Biochemist: A tyrosine on one of the target's helices sits among several side chains of our minibinder. The target is a DUF4143 domain-containing protein from Bacteroidales: NEDALRLCVRRLAESVMQPCSLNRLSNLVKSTGVPCSPSTIMEYVRYLQESCLLISLDNYASKFTEKETVKKHYFVDNGLLHLFINNPDTLLLENLCAITLYKKYGGGIYYFNRNIEVDFYVPDDGLAVQASYRMSDEATLEREIKALVALNSLYPLRKALIVTYEDEGVMEREGLKIEIVPVWKWVLNGES

The starting binder is: MDFKKIFEEIFKDADANNKKVKSQRAAETYIELMNSGKYSEEEKEEIEDAFFKVLAEQIEKNR

The two are predicted to dock like this:
């Protein structure tokens, strides 16, 4: 059913930056009058993942609980995402971070959400990354810094990054060095 | 113009081994057509409809 698939992809695009369950996706598609079960949505999401059109991350905090996990979904191509969203800059930045990390780490990438949220966590490399379009939003920036510090207290980080549109710098909070890197530089220099 | 044939040709001889690459090529073609500047809004809707129709057929056929 192409109508259900089209709506599924649109809702996935609109849900970048936020965890979105298969049940939620099914309900969002059904709200338009198109019949769609969670099992149909699971089939579509699996196909998109197997076709390398979709990157899906588990919540690392869920590995050590019995709670059901909800995945975050990103698109492997920002061009596809851009066709479906209205305010793309913040979403495109976070999605580009997902693409960049996926190229290096494959399936070893998670998000972390337990009272605080870190956009990307790579446990095997001790790496945490926050996507923050502009540093000028002080409340958002403070929340992102606090989340990195909290994650570091649970699982010591080798590297903590805030990836931005154009801001660059370094700061330290509670013993954690946090590097602020423009995305163009980070994508080009990845390891150094 | 028959946009569906464009996508159907990409999936010609599709099987379990190559459907990933063909789906990626189809998505790239879709993006290129939508951003080309050559098509009306009505034609863009036809392109989108064609892409999702063919992709849905591939999902259903390859179960």
């Amino acid at each position: 059913n192409e109508d259900a698939l089209r709506l599924c992809v649109r809702r996935l695009a609109e849900s970048v930056m936020q965890p979105c369950s298969l049940n939620r996706l099914s309900n969002l598609v059904k709200s338009t009058g198109v019949p769609c079960s969670p099992s149909t949505i699971m089939e579509y999401v699996r196909y998109l993942q197997e076709s390398c059109l979709l990157i899906s991350l588990d919540n690392y905090a869920s590995k050590f609980t019995e709670k059901e996990t909800v995945k975050k979904h990103y698109f492997v191509d920002n061009g596809l995402l851009h066709l479906f969203i209205n305010n793309p800059d913040t979403l495109l930045l976070e999605n580009l971070c997902a693409i960049t990390l996926y190229k290096k780490y494959g399936g070893g990438i998670y998000y972390f959400n337990r009272n605080i949220e870190v956009d990307f966590y790579v446990p095997d490399d001790g790496l945490a990354v926050q996507a923050s379009y502009r540093m000028s939003d002080e409340a958002t920036l403070e929340r992102e810094i606090k989340a990195l510090v909290a994650l570091n207290s649970l699982y010591p980080l080798r590297k903590a990054l805030i990836v931005t549109y154009e801001d660059e710098g370094v700061m330290e909070r509670e013993g954690l060095k946090i590097e602020i890197v423009p995305v163009w530089k980070w994508v080009l220099n990845g390891e150094s | 113009m028959d946009f569906k044939k464009i996508f159907e040709e990409i999936f010609k001889d599709a099987d379990a081994n190559n459907k990933k690459v063909k789906s990626q090529r189809a998505a790239e073609t879709y993006i290129e057509l939508m951003n080309s500047g050559k098509y009306s809004e009505e034609e863009k809707e036809e392109i989108e409809d064609a892409f999702f129709k063919v992709l849905a057929e591939q999902i259903e056929k390859n179960r």

Structural biologist: That tyrosine is Y47. The binder's second and third helices cover it, along with the target's hydrophobic L5, V9, L80, L83 and F84. All structures and outcomes here are computed, not measured, and may be mistaken.

Biochemist: What happens with Q24A, F52P, L55I and R63K in the binder?

Structural biologist: They are predicted to destabilize the complex severely. No reliable binding mode emerges. Originally F52 rests against the target's L5, R6, V9 and F84, and Q24 hydrogen-bonds to its C52 backbone. Proline may disrupt the third helix, but the edits aren't separated.

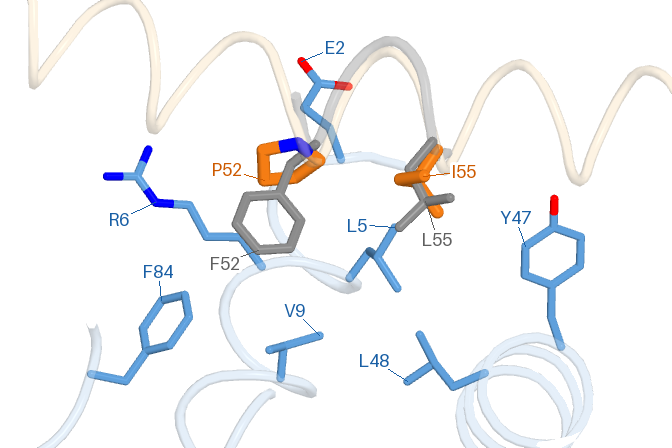
F52P and L55I overlaid on the earlier pose near L5, R6, V9, Y47 and F84, with old side chains gray, new ones orange and target residues blue. Only one of the repeated predictions is pictured each time, with dashes for its possible hydrogen bonds; the text goes by what most predictions agree on, which may be fewer bonds.

Biochemist: And S23H, on the second helix?

Structural biologist: It is expected to enhance affinity. Histidine keeps serine's hydrogen bond to the target's Y47 and adds packing against Y47, S51 and L53, probably because its ring covers more surface. This becomes the best design so far.

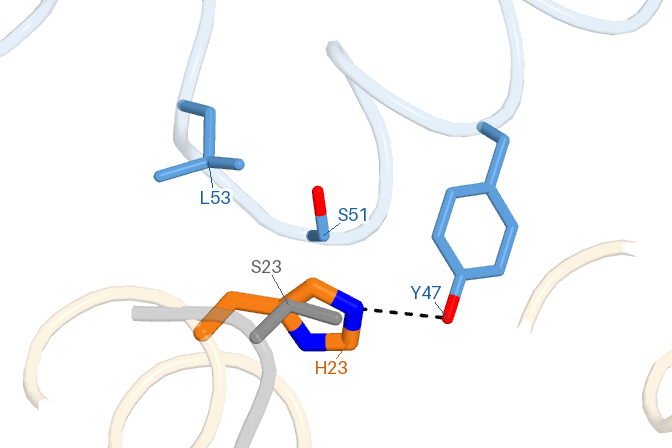
S23H beside the target's Y47, S51 and L53.

Biochemist: Suppose we add Y30F, D49S and I59Y.

Structural biologist: That variant is expected to be a stronger binder, and all three carry forward. Y59 gives up isoleucine's contact with the target's L5, but still packs against E43, Y44 and Y47, and gains a hydrogen bond to E43. F30 keeps tyrosine's partners, and S49 only grazes the target. The new bond may help, though no edit is isolated.

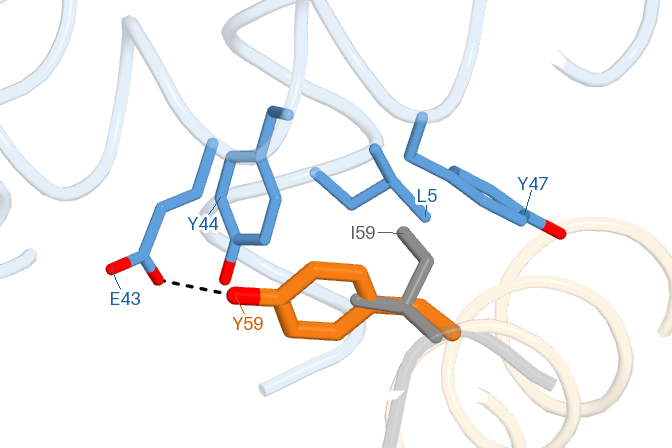
I59Y with the target's L5, E43, Y44 and Y47.

Biochemist: What about K53R, on the third helix?

Structural biologist: Predicted affinity is essentially unchanged. Both long, positive side chains lie against the target's E2, so lysine stays.

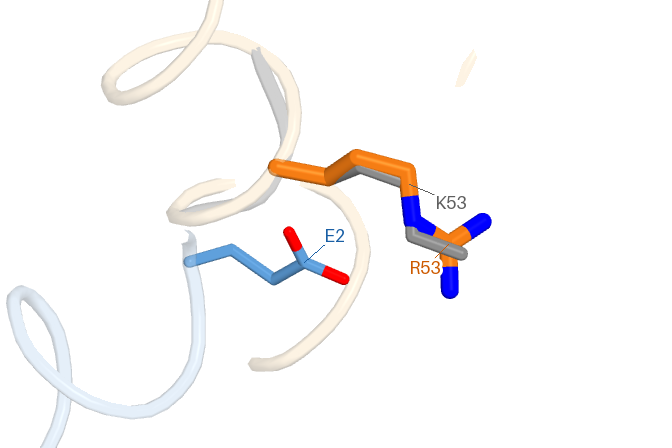
K53R next to the target's E2.

Biochemist: And F52E?

Structural biologist: It is expected to reduce affinity sharply. The binder has no dependable placement. Swapping the ring for a carboxylate probably leaves the target's L5, V9 and F84 without a hydrophobic partner.

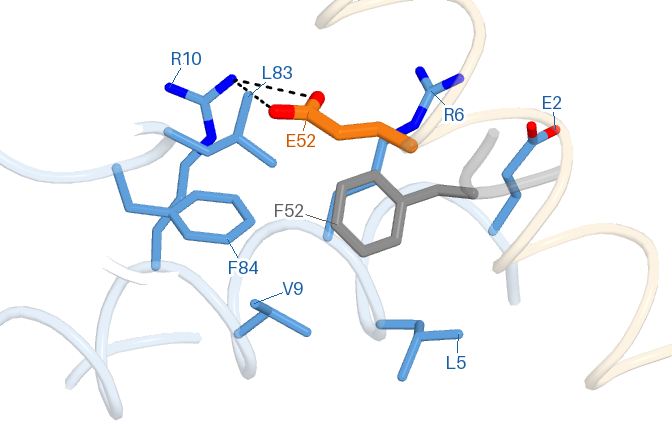
F52E amid the target's L5, R6, V9 and F84.

Biochemist: How do K19M, E28S, K53R and A56T fare together?

Structural biologist: They are predicted to stabilize the complex, giving a new best design so far. Residue 53 shifts from the target's E2 to a salt bridge with D3, while T56 brushes D3 and L5. M19 and S28 make no lasting contact, although losing E28 might ease repulsion from the target's D77. K53R made no clear difference alone, so the credit stays with the group.

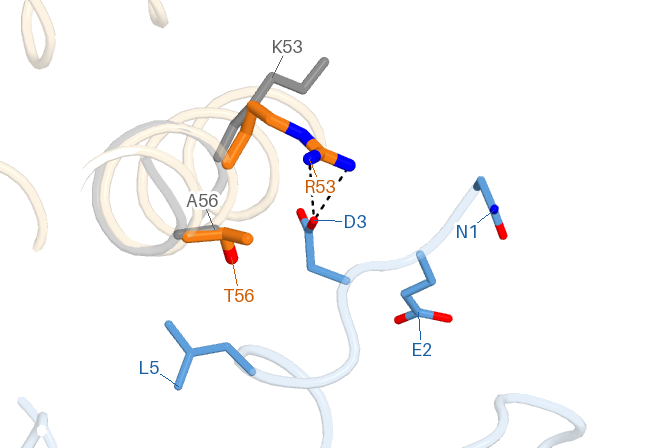
A56T and K53R near the target's N1, E2, D3 and L5.

Biochemist: What does A16V do?

Structural biologist: The complex is predicted to be about as stable. Neither side chain at this loop position engages the target, and alanine remains.

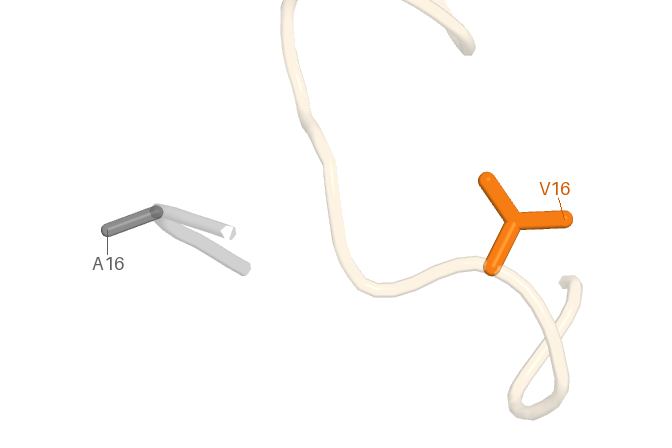
A16V, with the old binder overlaid on the new pose and no target residue close enough to draw.

Biochemist: And A26G?

Structural biologist: Expected affinity again holds about level. Neither residue makes steady contact from this spot on the second helix, and the edit isn't kept.

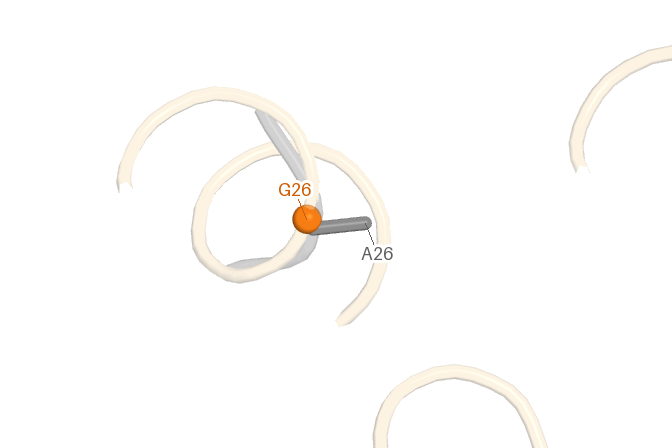
A26G, with no target residue near enough to show.

Biochemist: Next, E9L, Q24K, R53E and Y59I?

Structural biologist: A weaker binder is expected. The binder loses Q24's hydrogen bond to the target's C52 backbone, R53's salt bridge to D3 and Y59's hydrogen bond to E43. Any of these could matter, while residue 9 stays off the interface.

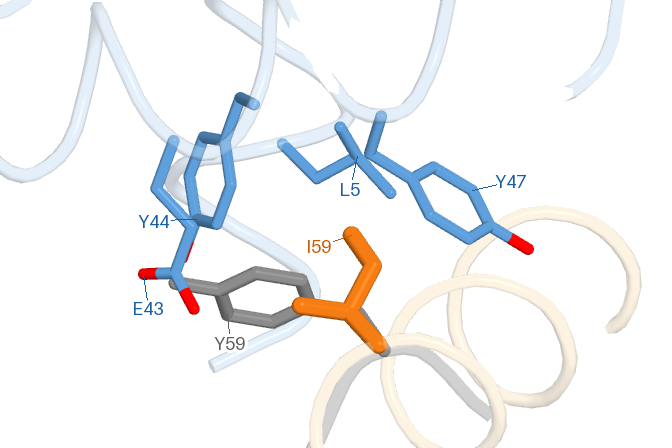
Y59I against the target's L5, E43, Y44 and Y47.

Biochemist: How about F52I?

Structural biologist: It is predicted to destabilize the complex greatly. Isoleucine touches the target's E2 and R6 but loses L5, V9 and F84. Though hydrophobic, this shorter, branched side chain apparently can't span the patch.

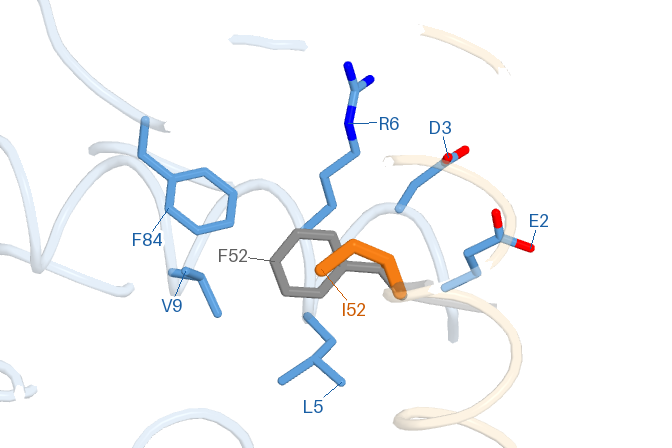
F52I with the target's E2, L5, R6, V9 and F84.

Biochemist: And H23D?

Structural biologist: It is expected to reduce affinity. Aspartate hydrogen-bonds to both Y47 and S51 on the target but no longer packs against Y47. Together with the serine comparison, that suggests the ring's packing matters beyond hydrogen bonding.

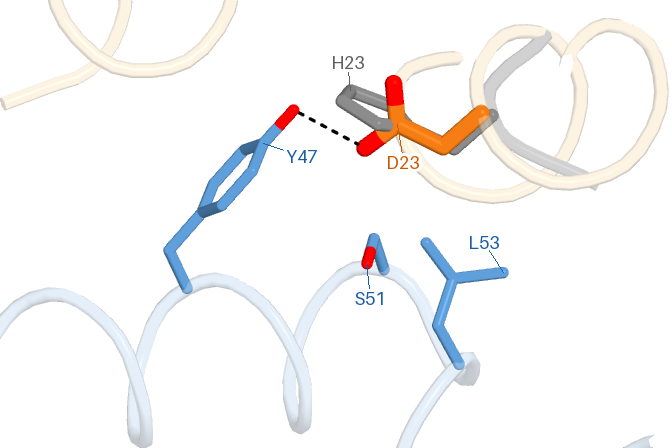
H23D by the target's Y47, S51 and L53.

Biochemist: What comes of I31Y, on the second helix?

Structural biologist: A much weaker binder is expected. Isoleucine nestles against the target's G79 and L80, whereas tyrosine trades L80 for L83. The rigid ring may be too bulky to fit there.

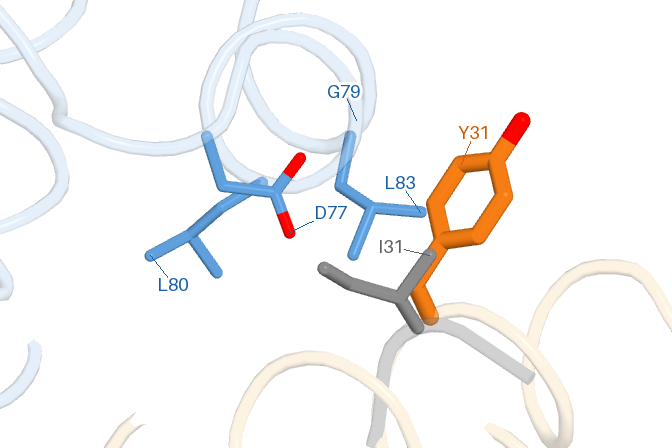
I31Y near the target's D77, G79, L80 and L83.

Biochemist: What of K20R, I31T and F52M?

Structural biologist: Together they are expected to reduce affinity substantially. T31 hydrogen-bonds to the target's D77 but leaves G79 and L80. R20 and M52 keep their predecessors' partners. The lost packing at 31 is a suspect, though methionine could also fit less snugly than a ring.

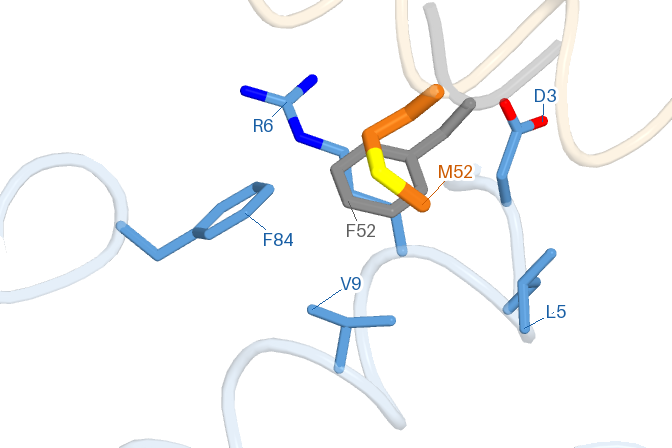
F52M among the target's L5, R6, V9 and F84.

Biochemist: And H23L, M34Y, N35H and R53M?

Structural biologist: The complex is predicted to be far less stable. No trustworthy arrangement appears, so the cause is unclear. Leucine can't make H23's hydrogen bond, methionine can't make R53's salt bridge, and the edits also replace M34, which lies against the target's L83.

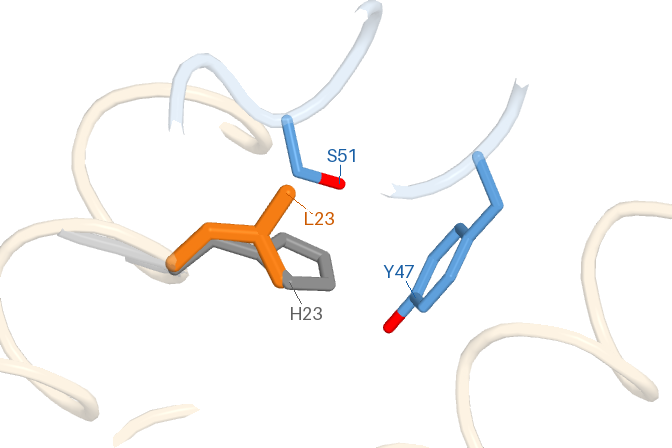
H23L overlaid on the earlier pose, beside the target's Y47 and S51.

Biochemist: How about F30Y, I31K and Q58R?

Structural biologist: This variant is expected to bind about as well, and isn't adopted. K31 retains the target's G79 and L80, presumably through its flexible carbon chain, and adds a salt bridge to D77. Y30 covers L80, L83 and F84 as phenylalanine does, and residue 58 still only skims Y47.

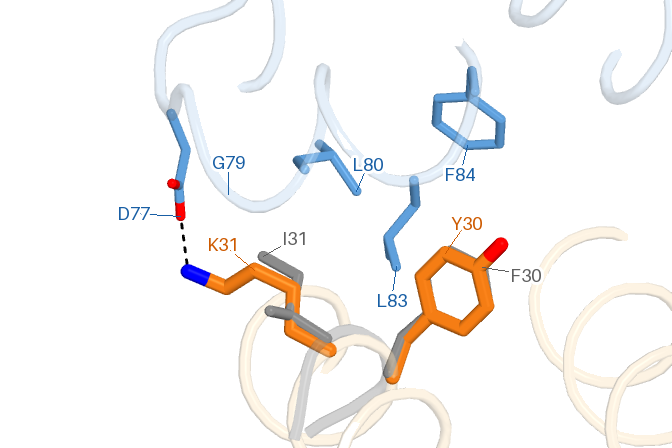
I31K and F30Y with the target's D77, G79, L80, L83 and F84.

Biochemist: And N35S, E45M, E48G and T56S?

Structural biologist: They are expected to reduce affinity by a wide margin. E45's salt bridge to the target's R6 disappears, as do E48's to R6 and R10. S56 gains a hydrogen bond to the target's E2 backbone, and residue 35 remains marginal. Lost charge pairing is a plausible cause, and glycine may also loosen the helix.

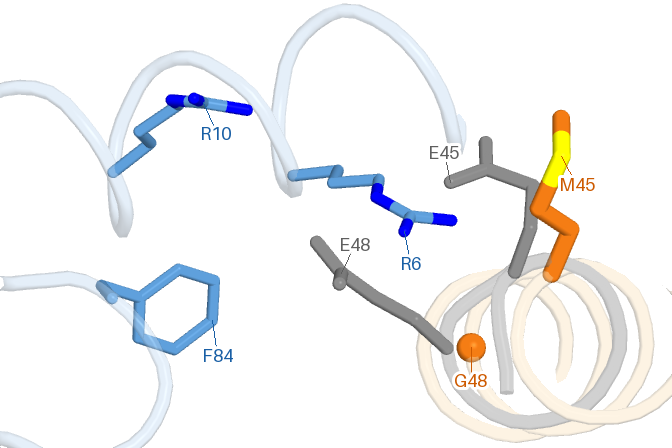
E48G and E45M near the target's R6, R10 and F84.

Biochemist: Which design comes out on top?

Structural biologist: The one carrying K19M, S23H, E28S, Y30F, D49S, K53R, A56T and I59Y. It has a confidently modelled interface and is expected to be a far stronger binder than the start: MDFKKIFEEIFKDADANNMKVKHQRAASTFIELMNSGKYSEEEKEEIESAFFRVLTEQYEKNR

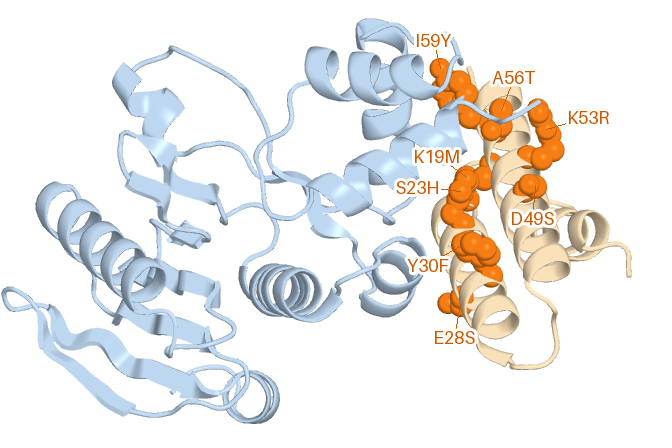
The final complex, with the target pale blue, the binder pale orange and side chains that differ from the start as orange spheres.

Biochemist: So what does this target want?

Structural biologist: The predictions favor phenylalanine at binder position 52, spanning the target's L5, R6, V9 and F84, and histidine at 23, both bonding to and packing against Y47. At 31 they favor a side chain that fits against G79 and L80, such as isoleucine or possibly lysine.

With less direct evidence, they favor an aromatic ring at 30 and methionine at 34 over the target's L83, tyrosine at 59 reaching E43, and glutamine at 24 for the C52 backbone. Glutamates at 45 and 48 complement the target's arginines, and arginine at 53 pairs with D3. They argue against acidic or short, branched residues at 52, tyrosine at 31, aspartate at 23 and, more tentatively, removing the glutamates that face R6 and R10.